# Nanobody substitutions at the interface with Prp

## The starting interface

The target was the ribosomal-processing cysteine protease Prp from Lapidilactobacillus.

Target sequence: MIQVVLHHEGDLTTPIDGYRIYGHANYAEKGQDIVCAAVSVLSVTITDELEAPIIESHSDNTLGVTQFKDCPENRVLINALEHGLRSIQRDYGGFIAVNDATGGW

Starting nanobody (VHH): QVQLVESGGGLVQPGGSLRLSCAASGSIPTFRRNGWYRQAPGKQRELVAHISSSGRTNYADSVKGRFTISRDNAKNTVYLQMNSLKPEDTAVYYCNEVSFVLDFSSFGVPGVEISWGQGTQVTVSS

Folding the sequences together gives this model.
Amino acid sequence: MIQVVLHHEGDLTTPIDGYRIYGHANYAEKGQDIVCAAVSVLSVTITDELEAPIIESHSDNTLGVTQFKDCPENRVLINALEHGLRSIQRDYGGFIAVNDATGGW
Amino acid sequence: QVQLVESGGGLVQPGGSLRLSCAASGSIPTFRRNGWYRQAPGKQRELVAHISSSGRTNYADSVKGRFTISRDNAKNTVYLQMNSLKPEDTAVYYCNEVSFVLDFSSFGVPGVEISWGQGTQVTVSS
């Protein structure tokens, strides 16, 4: 299952200020996994376009993105990321989990 | 894996210009984000400029209008054109690359590799 953590600066009503994406969908065989493909293209495209992010790769195959600038362009990109990931979860909920977090990671 | 080598640093008078180059070699992905950072003595490394894989650029406020980042994909080289140089621009300049590995054959989390150059000294002094 793919794990997504959307981090909020304050409570869950505050903007997303970071995210982590890790794990495997295991929806289909290698080269045929449409859930993996959807998450990969969406996350990479959004991450690439953010203004001033800190991008980290951890040894556990985790994409971590933090400290991106609080600006209208980044807010639009982050809203699109969230909407896309939650939409994938709605249709493929056994293969991706999107969770919200506050405080420490 | 990507190896990065900076060049073009040197000594220049205030108001002068320099062009830094960052040559990439190794397994260079088509989907990559490049940046220039600088570190002055006794200060933390700070962002100067980024260029996304689509070519979208952004700059630190302190260099806007004076510095230009660009990338030549045919040469696998990223440039920083520095104009109207000031003594406060004196630093070691580092390039980096965030390489995105879109391996659709293996799983759901994209690989991310981050590479840094060794740096090139820029000194702005009369």
């Amino acid at each position: 299952m793919i794990q997504v953590v959307l981090h909020h600066e304050g409570d869950l009503t505050t903007p997303i200020d970071g995210y982590r994406i890790y794990g495997h969908a295991n929806y289909a065989e290698k080269g045929q996994d449409i859930v993996c493909a959807a998450v990969s293209v969406l996350s990479v495209t959004i991450t690439d376009e953010l203004e001033a992010p800190i991008i980290e790769s951890h040894s556990d195959n985790t994409l971590g993105v933090t400290q991106f600038k609080d600006c209208p362009e980044n807010r639009v990109l982050i809203n699109a990321l969230e909407h896309g990931l939650r939409s994938i979860q709605r249709d493929y909920g056994g293969f991706i989990a999107v969770n919200d977090a506050t405080g420490g990671w | 894996q990507v190896q990065l080598v900076e060049s073009g640093g040197g000594l220049v008078q205030p108001g002068g210009s320099l062009r830094l180059s960052c040559a990439a070699s190794g397994s260079i992905p088509t989907f990559r984000r490049n940046g220039w950072y600088r570190q002055a003595p006794g200060k933390q490394r700070e962002l100067v400029a980024h260029i996304s894989s689509s070519g979208r650029t952004n700059y630190a406020d302190s260099v806007k209008g004076r510095f230009t980042i660009s990338r030549d994909n045919a040469k696998n080289t990223v440039y920083l054109q520095m104009n109207s140089l000031k003594p406060e621009d004196t630093a070691v300049y580092y390039c980096n690359e965030v390489s995105f590995v879109l391996d659709f054959s293996s799983f759901g989390v994209p690989g991310v590799e981050i590479s840094w150059g060794q740096g090139t000294q820029v000194t702005v002094s009369s």

Structures and outcomes were computed, not measured, with each sequence change judged by how its predicted interface scored. Numbering is sequential along each chain, rather than by an antibody scheme.

The binder's CDR3 lay along a target helix, with F100, L102, F104 and P110 covering the stretch from A37 to D48. From CDR1, F31 rested on target V44 and T45, while R33 hydrogen-bonded to the backbone of D48 and L50. CDR2 met the target's acidic D48, E49 and E51.

Every substitution below was in the binder, and each mutant was built on and compared with the baseline, the best design up to that point.

## The helix and its flanks

F100->Q with S106->G scored below the baseline. F100 had covered target V44, T47 and D48, whereas S106 only grazed the target. No reliable pose emerged, but replacing a well-packed ring with a polar amide was the likelier cost.

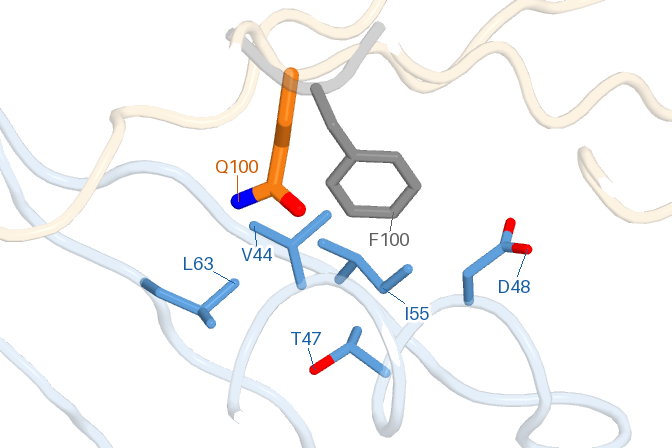
F100->Q beside target V44, T47 and D48, with the old side chain gray, the new one orange and target residues blue. In every panel, a dashed line is a polar contact in that particular model; the text goes by what most predictions agree on, which may be fewer bonds.

For F31->V with S53->L, predicted binding was weaker, and the pose was uncertain. Valine offered less surface to target V44 and T45, and leucine lacked the hydroxyl with which S53 had bonded to D48. The two effects could not be separated.

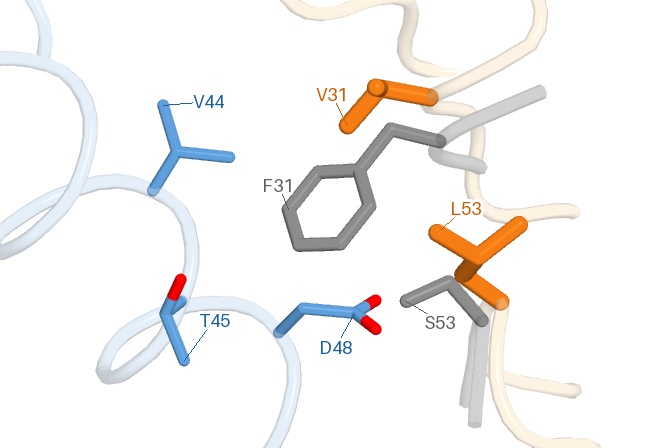
F31->V and S53->L near target V44, T45 and D48.

S52->F with G108->E had a negative predicted effect. S52 had sat against target D48, and the backbone of G108 had bonded to target S40. Both replacements were larger, but without a dependable pose any crowding remained conjecture.

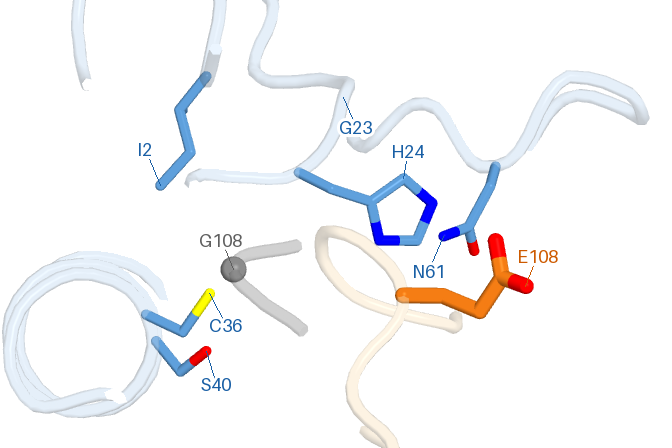
G108->E near target H24, C36 and S40, with the mutant overlaid on the earlier pose.

The mutant carrying R33->H and G108->M was predicted to bind worse. It too could not be placed with confidence. Histidine may have been too short to reproduce arginine's bonds to the backbone of target D48 and L50.

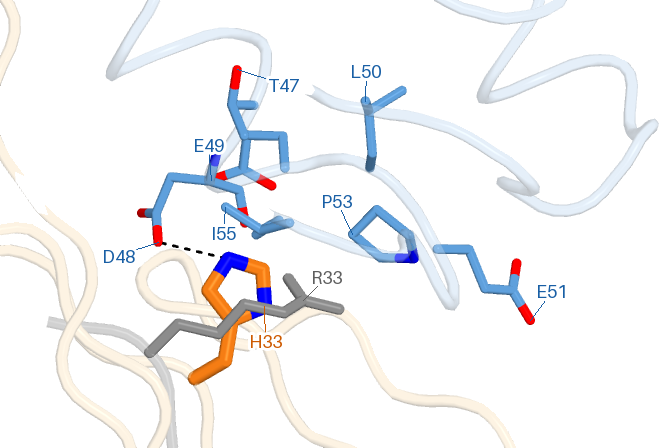
R33->H near target D48, L50 and P53.

V109->F with P110->Y scored about level with the baseline. In CDR3, position 109 moved from target I21 and Y22 to N61, while Y110 kept S40 and exchanged V44 for I21 and L63. Binder G108 lost its bond to S40, so the rings seemed to trade contacts without net benefit.

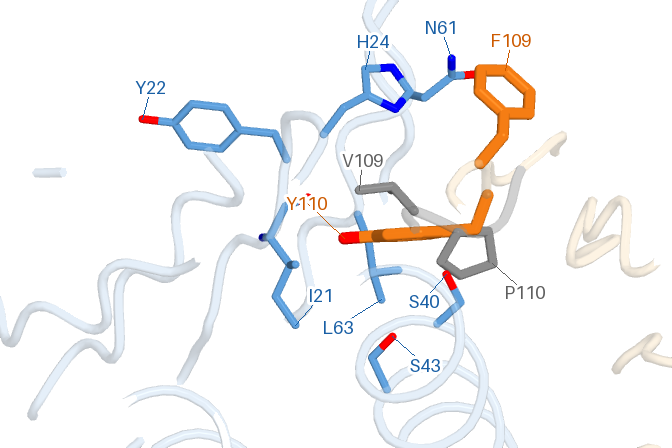
V109->F and P110->Y near target I21, S40, N61 and L63, with the old binder overlaid on the new pose.

With R33->K and G108->H, predicted binding was stronger, and this mutant became the baseline. Lysine kept the bonds to the backbone of target D48 and L50 and the contact with P53, and added packing on D48. H108 lay against target H24 and N61 in place of glycine's bond to S40. Elsewhere, framework L47 reached target A52, and binder R56 gained a salt bridge to E51. Neither substitution could be credited alone.

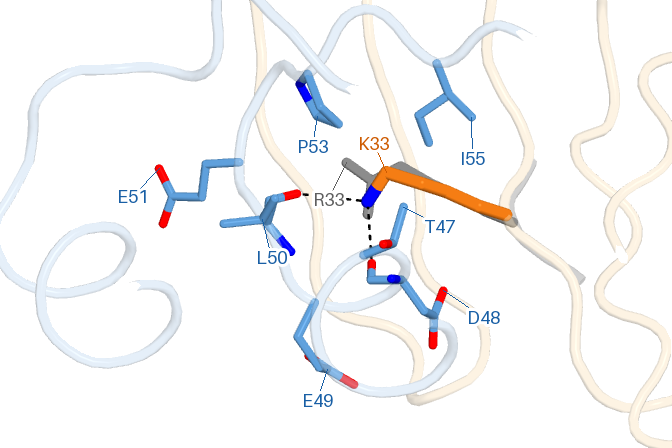
R33->K near target D48, L50 and P53.

## The H24 loop and the acidic patch

R32->F with F107->L scored far below the new baseline. Position 32 only brushed target D48 with either side chain. L107 kept phenylalanine's contact with target K30, and added D33 and a backbone bond to H24. These contacts did not explain the drop, though removing a positive charge near an acidic surface may have contributed.

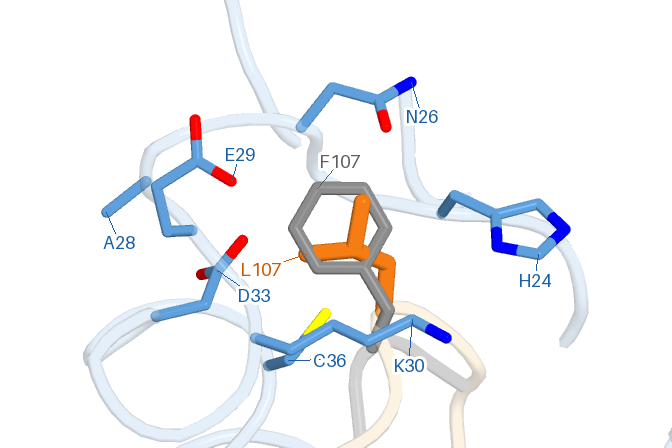
F107->L near target H24, K30 and D33.

The predicted effect of S53->A with R56->E was strongly negative. A53 retained the backbone bond to target D48 but lost the side-chain bond. E56 gave up arginine's salt bridges to target E49 and E51 and barely reached E49. CDR2 thus lost polar partners while bringing an acid toward an already negative patch.

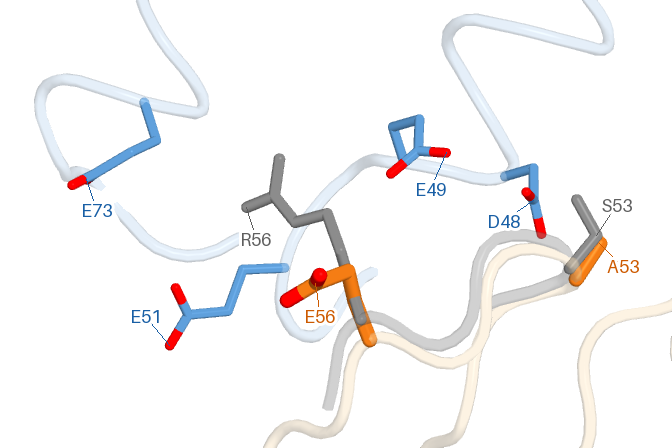
S53->A and R56->E near target D48, E49 and E51.

N58->R with H108->Y was predicted to bind worse. R58 added a salt bridge to target E51, and binder H50 gained a bond to the backbone of A52. Y108, however, kept only target H24 and lost N61. That loss may have mattered, and the extra salt bridge did not ensure a better result.

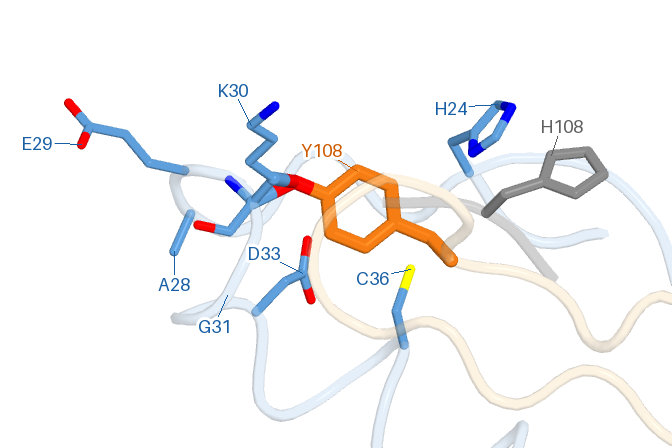
H108->Y near target H24, K30 and C36.

## Hydrophobic contacts around V44

F31->I with V109->T scored above the baseline and replaced it. I31 still packed on target V44 and D48 but no longer on T45. Position 109, previously against target C36, now only skimmed I2, I21, G23 and S40. Binder S52 gained a hydrogen bond to target E49, so the smaller residue at 31 may have let CDR2 settle better, although neither substitution was isolated.

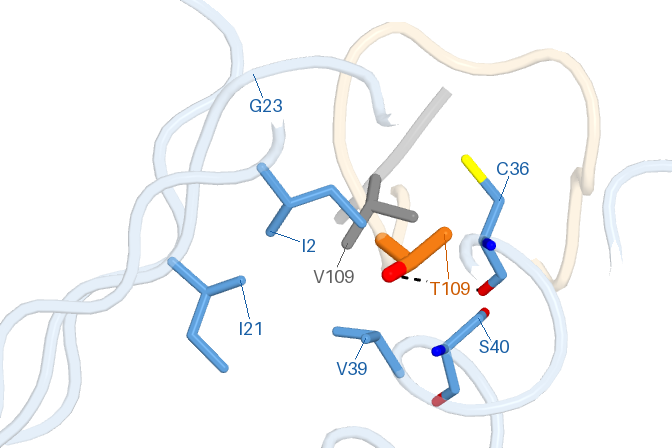
V109->T near target I2, I21, C36 and S40.

Predicted binding was weaker for S54->I with F104->L. I54 touched target E49 but could not make serine's hydrogen bond. L104 kept target A37 and lost V41, which binder L102 picked up, while binder K33 stopped packing on D48. Both the lost hydroxyl and the reduced helix coverage were plausible costs.

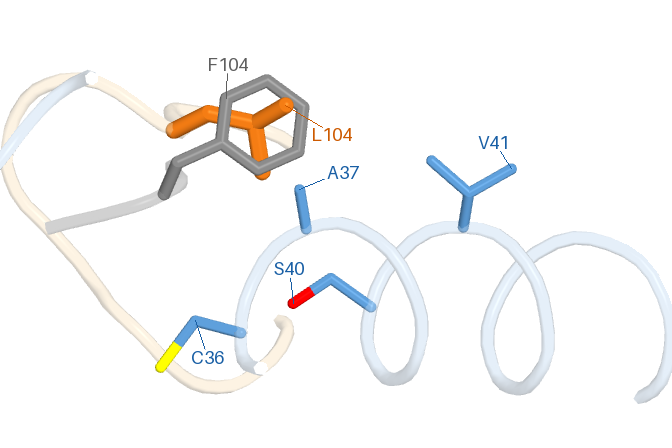
F104->L near target A37 and V41.

## CDR3 along the loops and strands

V98->I with F107->S left the score essentially unchanged. Either branched side chain at 98 packed on target I55. In this baseline F107 only grazed target H24 and N61, and S107 made a backbone-to-backbone bond with A25. The ring appeared dispensable.

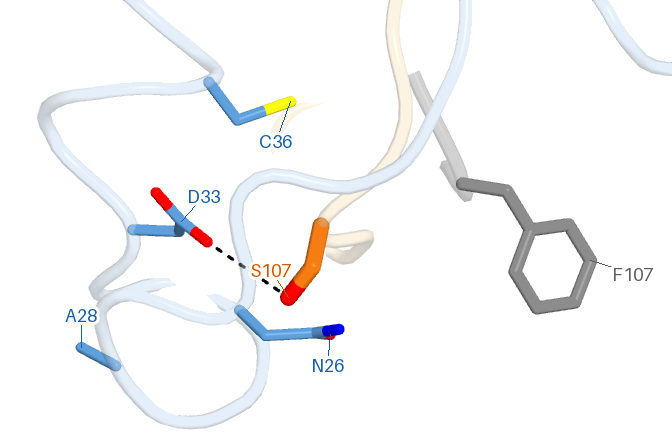
F107->S near target N26, A28 and D33, with the old binder overlaid on the new pose.

F107->S with V112->A had a neutral predicted effect. This time S107 made only glancing contacts. A112 kept the backbone bond to target S57 but lost valine's packing on S57 and L63. Binder P110 also left L63, while T109 gained target I2. Packing at this edge seemed to count for little.

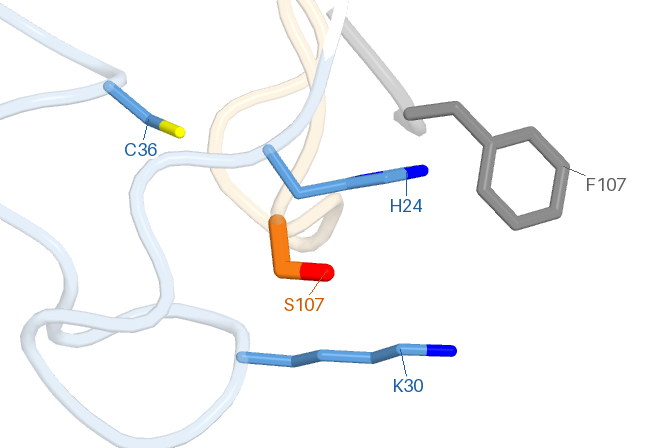
F107->S near target H24, K30 and C36, with the old binder overlaid on the new pose.

## Around D48

K33->H with F100->I was predicted to bind far worse, and no trustworthy pose was found. The pair removed both the amine bonded to the backbone of target D48 and L50 and the ring covering V44, T47 and D48. Each position had figured in an earlier loss, suggesting that reach at 33 and a broad nonpolar face at 100 mattered, but neither was changed alone.

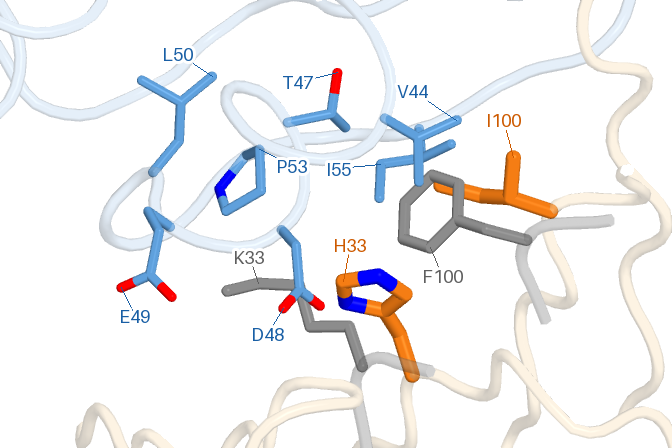
K33->H and F100->I near target V44, T47, D48 and L50.

I31->E with S53->G scored well below the baseline. E31 replaced packing on target V44 and D48 with a negative charge close to D48, probably a repulsive arrangement. G53 kept only the backbone bond to D48. Binder S52 also lost its bond to E49, and P110 its contact with V44.

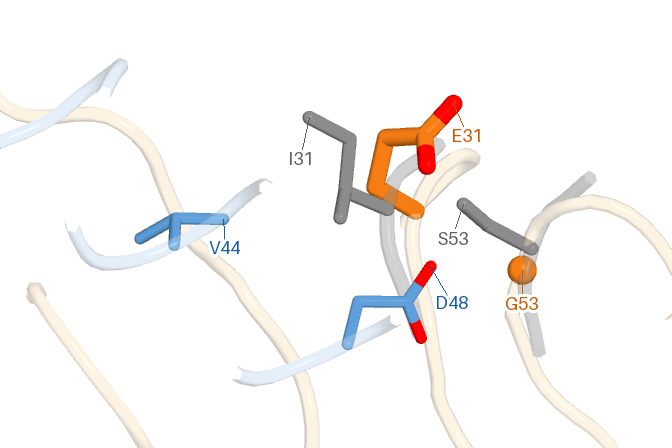
I31->E and S53->G near target V44 and D48.

## The margins of the interface

With F107->L and V112->T, predicted binding was about the same. L107 barely met target H24. T112 lost the bond to target S57 and the close packing there and on L63, while binder H50 gained contact with P53. Leucine being tolerated here pointed toward R32->F as the cause of the earlier drop, although the baseline had changed.

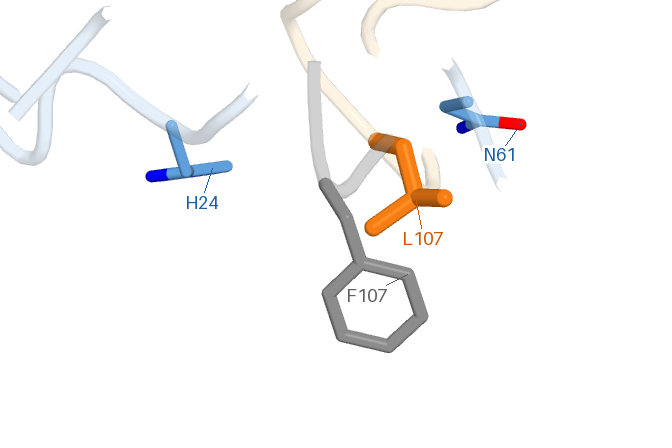
F107->L near target H24 and N61, with the old binder overlaid on the new pose.

I31->V with F107->N also scored on a par with the baseline. V31 barely reached target V44 and D48. N107 bonded to target H24, N26 and the A25 backbone and packed on K30 and D33, perhaps offsetting that loss. Valine's acceptability here cast suspicion on S53->L in the earlier pairing.

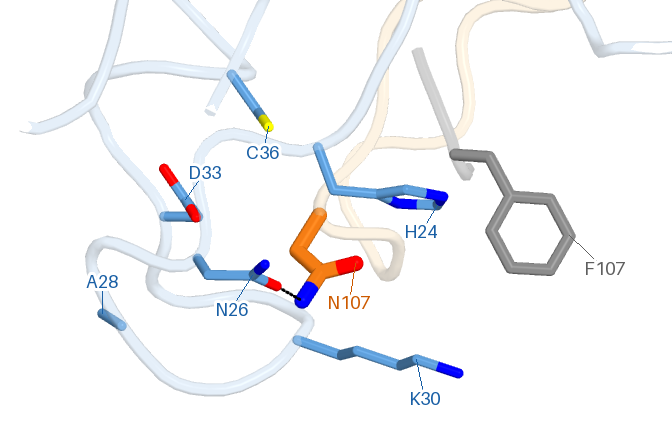
F107->N near target H24, N26, K30 and D33.

## What Prp wants from a binder

The best design carried F31->I, R33->K, G108->H and V109->T. It scored far above the start, with a moderately confident predicted interface.

Final sequence: QVQLVESGGGLVQPGGSLRLSCAASGSIPTIRKNGWYRQAPGKQRELVAHISSSGRTNYADSVKGRFTISRDNAKNTVYLQMNSLKPEDTAVYYCNEVSFVLDFSSFHTPGVEISWGQGTQVTVSS

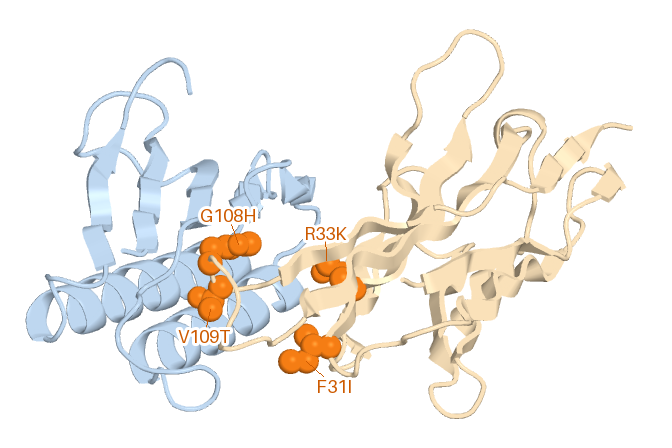
The final complex, with the target pale blue, the binder pale orange and side chains that differ from the start as orange spheres.

Because substitutions came in pairs, the preferences at single positions are inferences. The predictions favored nonpolar cover for the target helix from A37 to T47, with aromatic rings at binder positions 100 and 104 and an aliphatic residue such as isoleucine at 31. They also favored a long basic side chain at 33, reaching the backbone of target D48 and L50.

Against the target's acidic D48, E49 and E51, the predictions favored serines at binder positions 52 to 54 and arginine at 56. Histidine at 108 and threonine at 109 accompanied gains, while 107 and 112 tolerated varied side chains. The changes to avoid were acids at 31 or 56, histidine at 33, loss of the S53 hydroxyl or the F100 ring, and probably phenylalanine at 32.